The binder, an antibody Fv, covers a patch on the ribosomal silencing factor RsfS from a Chloroflexota bacterium. The patch runs from a lysine-bearing helix through a loop into a strand and the loop beyond. The heavy chain lies mainly over the helix, and the light chain mainly over the loops and strand. All structures and binding effects here are computed, not measured, and may be mistaken.

Target sequence: MDSIEMAREIAEIISDKKGADIVILDTGKVSTITDYFVIATVESERQSKAVIEEIEKKLKTHRKLPMSVDGEANSGWVLLDYGDVIVHIFDPGTRDFYDLEDLWSNAPVVVRMQ

Starting design: VH: QVQLQESGAEVMKPGASVKISCKATGYTITDYSMEWVKQRPGHGLEWIGEIHPDVDVTYYNEKFKGKATFTADTSSNTAYMQLSSLTSEDSAVYYCARAFVAADYWGQGTTLTVSS VL: DIELTQSPATLSVTPGDSVSLSCRASQSYGQQLHWYQQKSHESPRLLIKYVSKLESGIPSRFSGSGSGTDFTLSINSVETEDFGMYFCQQKSYDGDTFGGGTKLEIK

A model of the two together, with the target as the first chain:
Amino acid sequence: MDSIEMAREIAEIISDKKGADIVILDTGKVSTITDYFVIATVESERQSKAVIEEIEKKLKTHRKLPMSVDGEANSGWVLLDYGDVIVHIFDPGTRDFYDLEDLWSNAPVVVRMQ
Amino acid sequence: QVQLQESGAEVMKPGASVKISCKATGYTITDYSMEWVKQRPGHGLEWIGEIHPDVDVTYYNEKFKGKATFTADTSSNTAYMQLSSLTSEDSAVYYCARAFVAADYWGQGTTLTVSS
Amino acid sequence: DIELTQSPATLSVTPGDSVSLSCRASQSYGQQLHWYQQKSHESPRLLIKYVSKLESGIPSRFSGSGSGTDFTLSINSVETEDFGMYFCQQKSYDGDTFGGGTKLEIK
């Protein structure tokens, strides 16, 4: 599983768990820290936990394990670091406040899902 | 409440095969991976491998390839591990454990004794 | 491949003491380091995942720290129910490894 395949699968998982405003940024075009960001919005702690757990489960079937998981489901921002792909799961207010899409506006948008 | 119930203790002869069951209640086995772990006195815990019942994918520790075989029956919500060509080194307690990444619920353990 | 060395092998303490248990990996796989407790005649119980994330239902006197190849499980003010074995686990692409364990026993 290469990094774009991983990013697309993560986006699909989030969509299946009813996450919203899902974006994949090609951060590798503008930085050496990672290849892709996956950014999405969840509405509750329960949804955040469900999304995180499903990502971990599905990627483990390919022996893909996160290097780290930062933040908690109740904190409004959880970061899953898969090395080549970094996943950002936000509540709506925290997403608007940090506005990672603006900070990374030079990175091409590969996928956008509502 | 999640529970993993393993089959009872086994006494086997060398060269035989045994099949250990791990019945899950309180959740559906396709929602998690199932891991298998061996414990011998003085040898700690050894990861045997894992099965992903939703996609029927298995991974084995190289040490246990050819020794262990994992299956799952989703209709009975039960995972299985078969151990073949038993030797005295296979005498141990065997655990099943469910996981997303780390194993959060464990079976009670199945004691296997291989003796002549 | 990955080897986990836990030290000390045995740690004898009085209830109320604070202790630290060490786990050292032969190579790093990020924060894929998890801690389990096993009491006598029981199955392992997950305490901490991802180095420092306390599992639900585990008392706050347990904490984890570390990075790279050096990891620590700390117990602040040991209680009588804490005695038993403690194992670290590292997960990697090639499989999983458990440490040899540290026995926490009453002095």
């Amino acid at each position: 599983m290469d990094s774009i395949e991983m990013a697309r699968e993560i986006a699909e998982i989030i969509s299946d768990k009813k996450g919203a405003d899902i974006v994949i940024l090609d951060t590798g075009k503008v930085s050496t820290i990672t290849d892709y960001f996956v950014i999405a919005t969840v509405e509750s702690e329960r949804q955040s936990k469900a999304v995180i757990e499903e990502i971990e489960k599905k990627l483990k079937t390919h022996r893909k394990l996160p290097m780290s998981v930062d933040g908690e489901a109740n904190s409004g921002w959880v970061l899953l670091d898969y090395g080549d792909v970094i996943v950002h799961i936000f509540d709506p207010g925290t997403r608007d406040f940090y506005d990672l899409e603006d900070l990374w506006s030079n990175a091409p948008v590969v996928v956008r899902m509502q | 409440q999640v529970q993993l119930q393993e089959s009872g203790a086994e006494v086997m002869k060398p060269g035989a095969s045994v099949k250990i069951s791990c019945k899950a209640t309180g959740y559906t086995i396709t929602d998690y991976s199932m891991e298998w772990v061996k414990q011998r006195p003085g040898h700690g815990l050894e990861w045997i491998g894992e099965i992903h019942p939703d996609v029927d994918v298995t991974y084995y520790n190289e040490k246990f390839k050819g020794k262990a075989t994992f299956t799952a029956d989703t209709s009975s919500n039960t995972a299985y591990m078969q151990l073949s060509s038993l030797t005295s080194e296979d005498s141990a307690v065997y655990y099943c454990a469910r996981a997303f990444v780390a194993a959060d619920y464990w079976g009670q353990g199945t004691t296997l004794t291989v003796s002549s | 491949d990955i080897e986990l060395t836990q030290s000390p092998a045995t740690l004898s303490v009085t209830p109320g003491d604070s202790v630290s248990l060490s786990c050292r990996a032969s190579q790093s796989y990020g924060q894929q380091l998890h801690w389990y407790q096993q009491k006598s005649h029981e199955s392992p119980r997950l305490l901490i995942k991802y180095v420092s994330k306390l599992e639900s239902g585990i008392p706050s006197r347990f904490s984890g720290s570390g990075s790279g190849t050096d990891f620590t499980l700390s117990i602040n003010s040991v209680e009588t129910e804490d005695f038993g074995m403690y194992f670290c686990q590292q997960k990697s692409y090639d499989g999983d490894t458990f440490g040899g364990g540290t026995k926490l026993e009453i002095k």

Residues are numbered sequentially along each chain, with binder residues marked heavy or light. Each mutant carries one swap and is compared with the reference, the best design so far, which is initially the starting design.

## Mutant 1: heavy Y59D

Against the reference, heavy Y59D likely loses on binding. The CDR-H2 tyrosine hydrogen-bonds to the backbone of target T61 and rests against T61 and R63, whereas the aspartate cannot be placed with confidence. A short, charged side chain may be unable to cover this surface, though the uncertain placement makes that tentative.

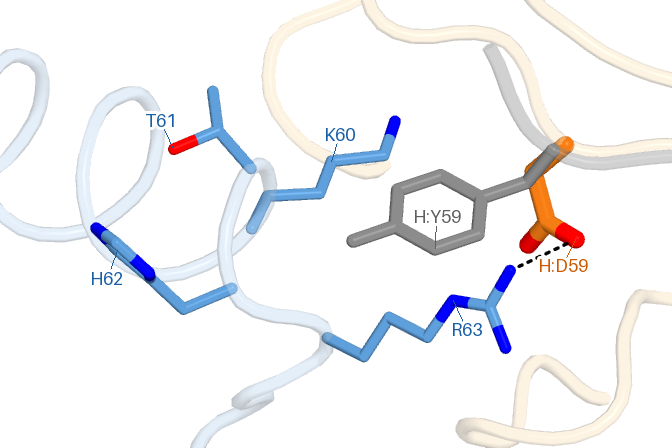
Heavy Y59D near target K60, T61, H62 and R63, with the old side chain gray, the new one orange and target residues blue. Only one of the repeated predictions is pictured each time, with dashes for its possible hydrogen bonds; a bond that most other predictions lack is treated as absent in the text.

## Mutant 2: light Y50W

Computed binding for light Y50W is essentially unaltered. In CDR-L2, tryptophan keeps the tyrosine's packing against target P66 and V69 and adds S68, but gives up the hydrogen bond and packing with E56. Nearby contacts also shift, and the broader ring may roughly repay the lost hydroxyl. Tyrosine stays.

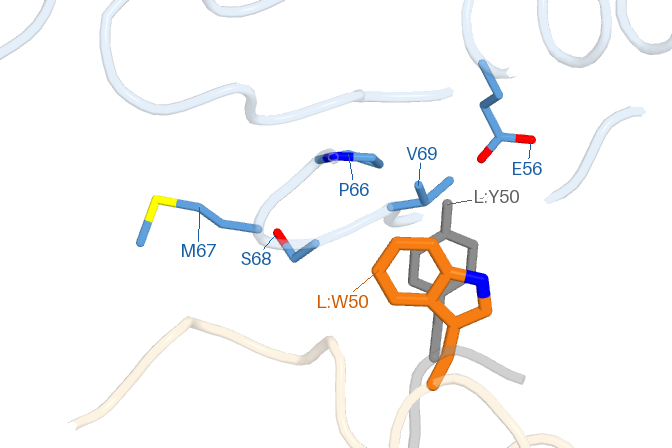
Light Y50W with target E56, P66, M67, S68 and V69.

## Mutant 3: heavy A99H

The heavy A99H mutant is predicted to bind about as strongly as the reference. The CDR-H3 alanine only grazes target K60, while histidine lies against it and forms hydrogen bonds with it. However, heavy E35 and E50 lose their salt bridges to that lysine, so the swap appears to trade one set of partners for another and is not kept.

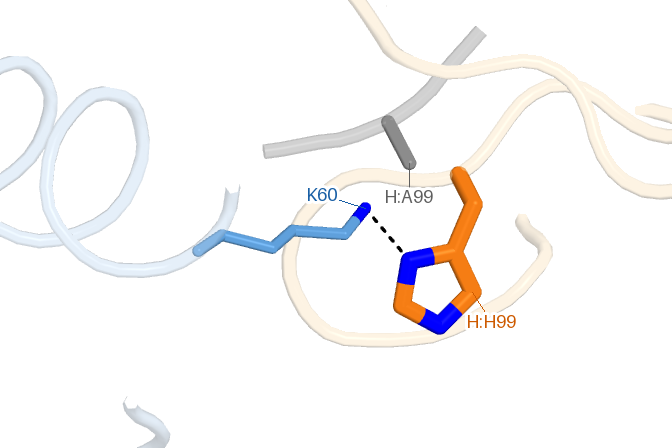
Heavy A99H beside target K60.

## Mutant 4: heavy Y32F

Heavy Y32F likely ties with the reference on binding. Either ring at this CDR-H1 position makes only glancing contact with target K57, suggesting that the hydroxyl contributes little. Heavy D31 loses its backbone hydrogen bond to K57 without evident cost.

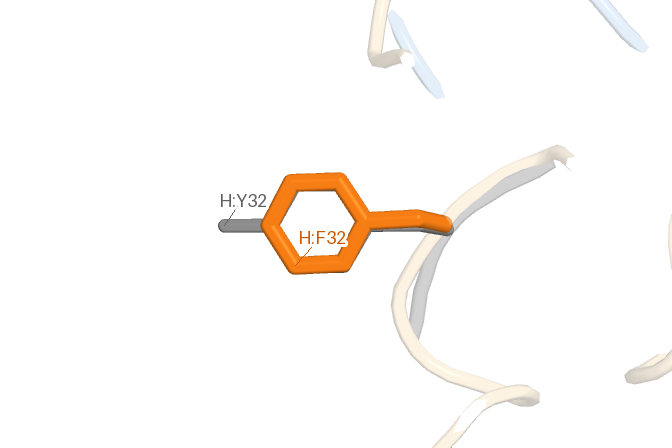
Heavy Y32F, with no target residue close enough to be drawn.

## Mutant 5: light K91L

For light K91L, the computation gives tighter binding. The CDR-L3 lysine places a positive charge close to target K60. Leucine removes that charge and settles against target L65, while heavy V101 gains a backbone hydrogen bond to K60. Relief of repulsion and a better nonpolar match probably both contribute. This mutant becomes the reference.

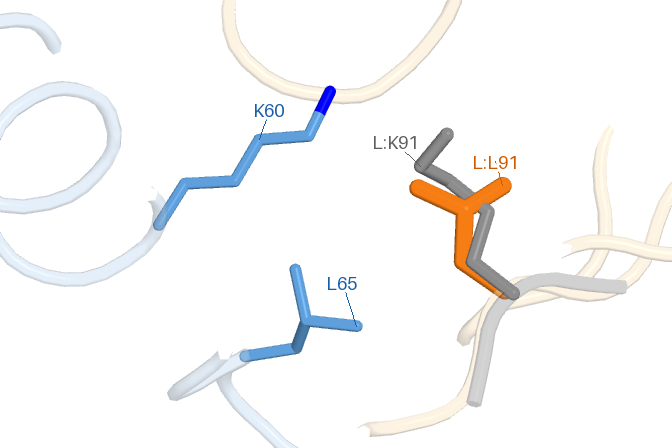
Light K91L with target K60 and L65.

## Mutant 6: light Q32I

Light Q32I is expected to bind more weakly than the new reference. The CDR-L1 glutamine contacts target L65 and hydrogen-bonds to the backbone of P66. Isoleucine touches both residues but has no polar group to make that bond, and the heavy V101 bond to target K60 also disappears. Extra nonpolar contact seems a poor substitute, and glutamine stays.

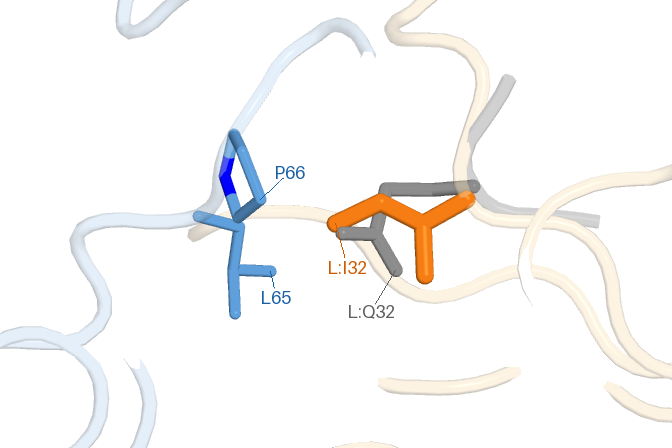
Light Q32I with target L65 and P66.

## Mutant 7: light L91D

Relative to the reference, light L91D likely loses on binding. Aspartate still reaches target L65 but forms no salt bridge with K60. Heavy E50 loses its own bridge to K60, and packing is lost between heavy V101 and target E56 and between light K53 and target V69. Since leucine outperforms both lysine and aspartate, this position appears to suit a nonpolar side chain better than either charge.

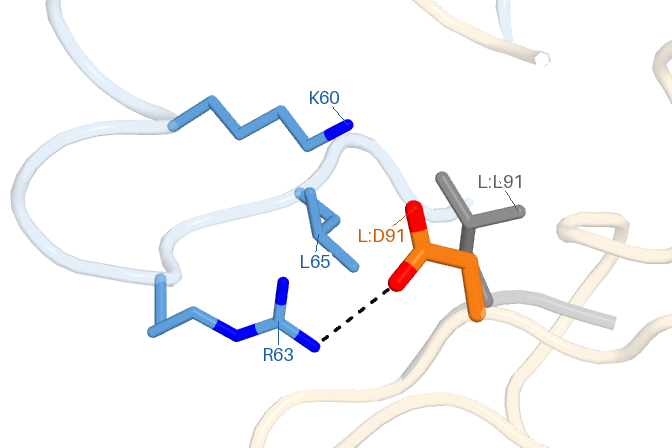
Light L91D with target K60, R63 and L65.

## Mutant 8: heavy F100I

Computed binding is tighter for heavy F100I. In the reference, the CDR-H3 phenylalanine lies on target E53 and K57. Isoleucine lies on E56 and K57 instead and makes a backbone hydrogen bond to K60, although heavy D54 loses a salt bridge to target K58. The smaller, branched side chain may let the loop sit more snugly on the helix. This mutant, which retains light K91L, becomes the reference.

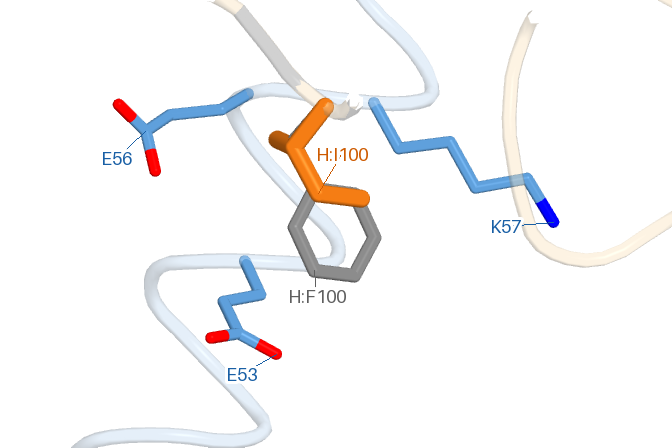
Heavy F100I with target E53, E56 and K57.

## Mutant 9: light D96F

The light D96F mutant is predicted to bind far more weakly than the reference. The CDR-L3 aspartate forms a salt bridge with target R63, whereas phenylalanine merely brushes K60. Backbone hydrogen bonds from light S92 to R63 and from heavy V101 to K60 are also lost, as is the packing of heavy Y59 on target T61. The acid probably anchors R63 and thereby steadies the surrounding interface, so it is retained.

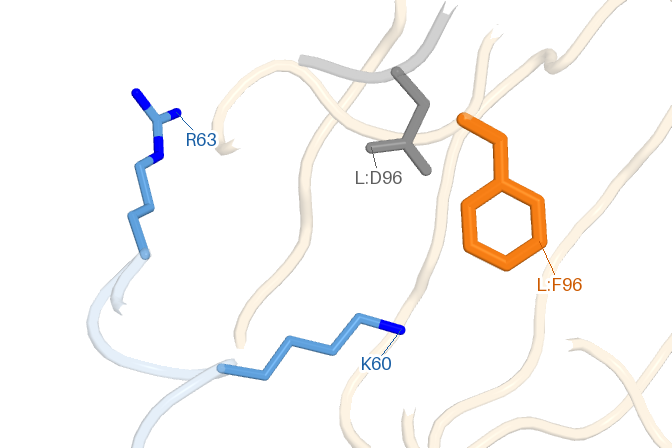
Light D96F with target K60 and R63.

## Mutant 10: heavy D54E

Heavy D54E and the reference likely tie on binding. Both acids form a salt bridge from CDR-H2 to target K57, but the longer glutamate also approaches the negative charge of target E54. The extra reach brings no evident benefit, and aspartate stays.

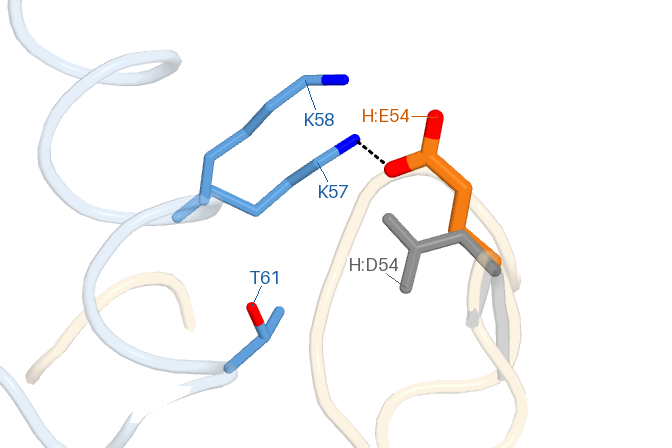
Heavy D54E with target K57, K58 and T61.

## Mutant 11: heavy Y32F

Introduced into the current reference, heavy Y32F again leaves computed binding about the same. The tyrosine's marginal contact with target K57 gives way to no persistent target contact, consistent with a peripheral position.

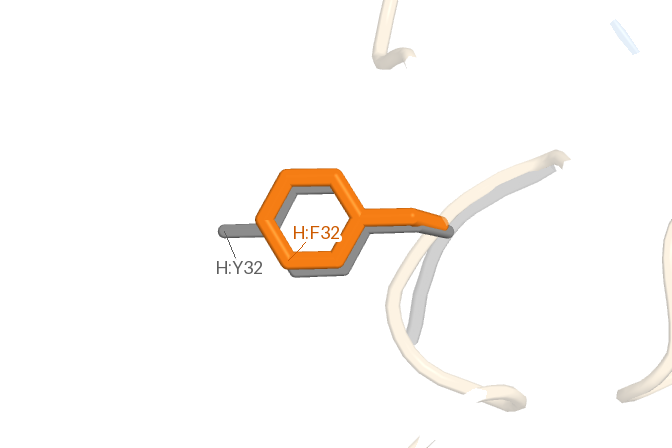
Heavy Y32F, with no target residue near enough to appear.

## Mutant 12: light S92T

Light S92T is expected to bind about as well as the reference. Serine and threonine both hydrogen-bond to target R63 through the CDR-L3 backbone, which may explain why an added methyl group makes little difference. Serine stays.

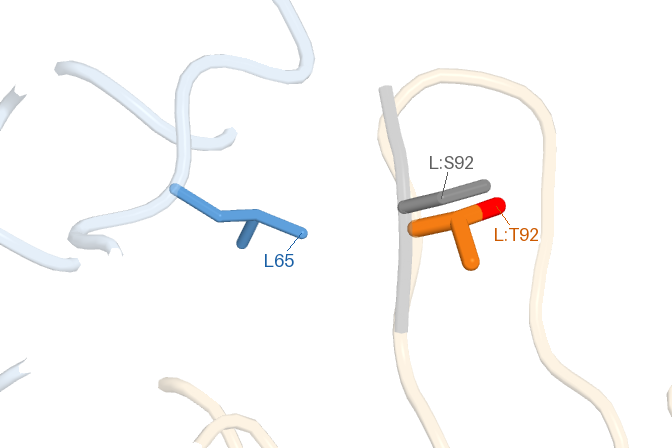
Light S92T beside target L65.

## Mutant 13: heavy Y59Q

Against the reference, heavy Y59Q likely ties on binding. Glutamine keeps the packing against target R63 but loses the tyrosine's hydrogen bond and packing with T61. Taken with the aspartate result, obtained in the starting design, this suggests that a neutral side chain long enough to reach R63 is sufficient. Tyrosine stays.

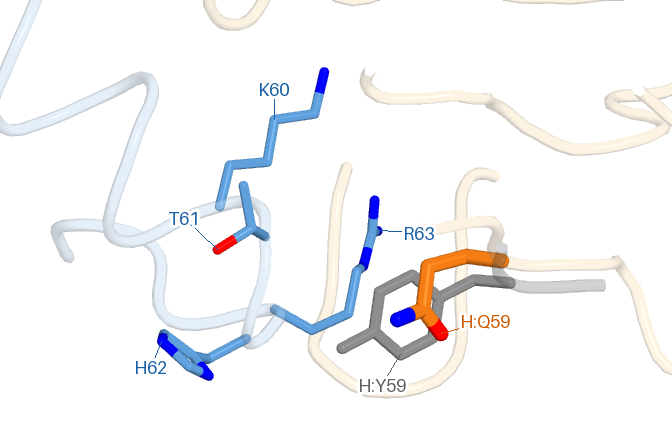
Heavy Y59Q with target K60, T61, H62 and R63.

## Mutant 14: light K53R

The computation shows little change in binding for light K53R. Like lysine, arginine at this CDR-L2 position contacts target V69 and hydrogen-bonds to the backbone of V69 and G71. The salt bridge with target E72 becomes a packing contact. The preserved bonds may be what matters most, and lysine stays.

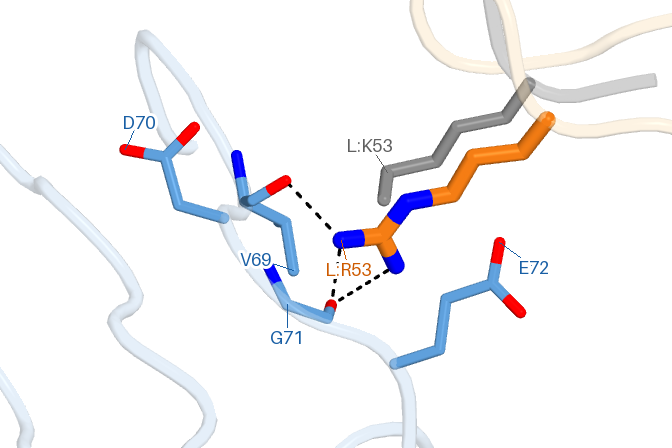
Light K53R with target V69, D70, G71 and E72.

## Mutant 15: light G95R

The light G95R mutant is predicted to bind about as strongly as the reference. The CDR-L3 glycine scarcely meets target R63, whereas the new arginine and light Y93 both gain backbone hydrogen bonds to it. The contacts do not explain why these additions bring no gain. The swap is not kept.

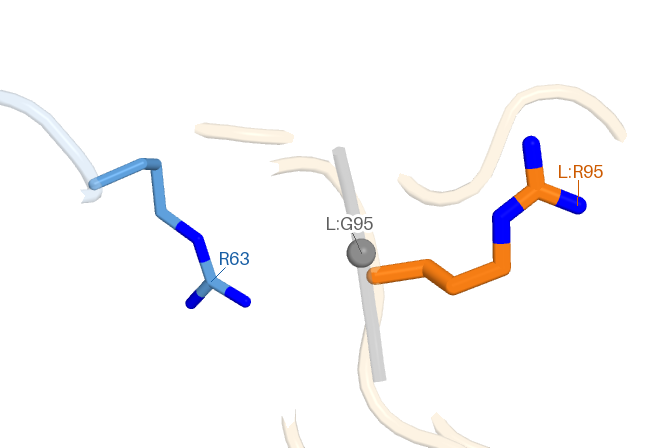
Light G95R beside target R63.

## Mutant 16: heavy D31G

Heavy D31G likely matches the reference on binding. Both aspartate and glycine only skim target K57 from CDR-H1, so this acid appears to add little despite the nearby positive charge. The reference is unchanged.

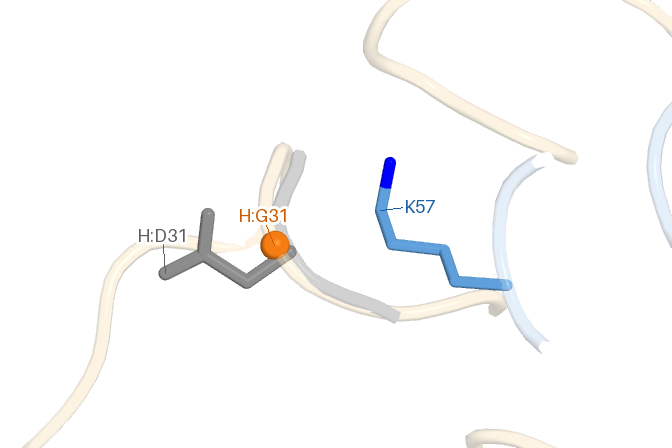
Heavy D31G beside target K57.

## Final design and target preferences

The best design is light K91L/heavy F100I. It is predicted to bind far better than the starting design, and its interface is modelled with confidence.

Final sequence: VH: QVQLQESGAEVMKPGASVKISCKATGYTITDYSMEWVKQRPGHGLEWIGEIHPDVDVTYYNEKFKGKATFTADTSSNTAYMQLSSLTSEDSAVYYCARAIVAADYWGQGTTLTVSS VL: DIELTQSPATLSVTPGDSVSLSCRASQSYGQQLHWYQQKSHESPRLLIKYVSKLESGIPSRFSGSGSGTDFTLSINSVETEDFGMYFCQQLSYDGDTFGGGTKLEIK

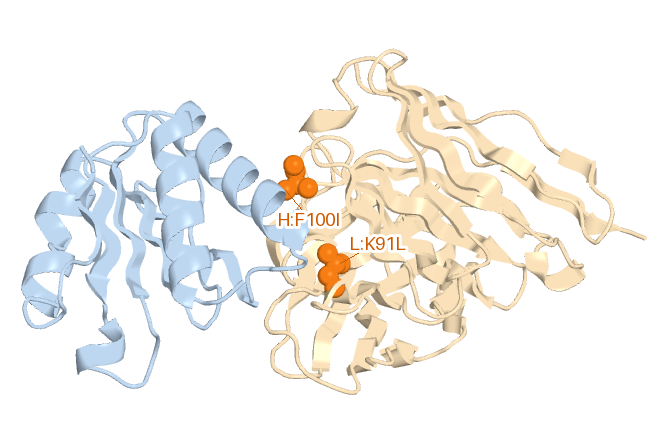
The final complex, with the target pale blue, the binder pale orange and side chains that differ from the start as orange spheres.

The predictions favor acidic partners for the target's basic residues. Light D96 pairs with target R63 and is costly to replace with phenylalanine. Heavy E35 and E50, neither swapped here, pair with target K60, and E50 also with R63. Either acid serves at heavy position 54, opposite target K57.

The computed gains come from aliphatic side chains: leucine at light 91 against target L65, and isoleucine at heavy 100 against target E56 and K57. Toward the strand, the models favor a hydrogen-bonding glutamine at light 32 for the target P66 backbone, and accept tyrosine or tryptophan at light 50 and lysine or arginine at light 53. Heavy 59 takes tyrosine or glutamine over target R63. The swaps tried at heavy 31, 32 and 99 and light 92 and 95 make little predicted difference.

The predictions argue against either charge at light 91, aspartate at heavy 59, and trading the polar contacts of light Q32 or D96 for nonpolar bulk.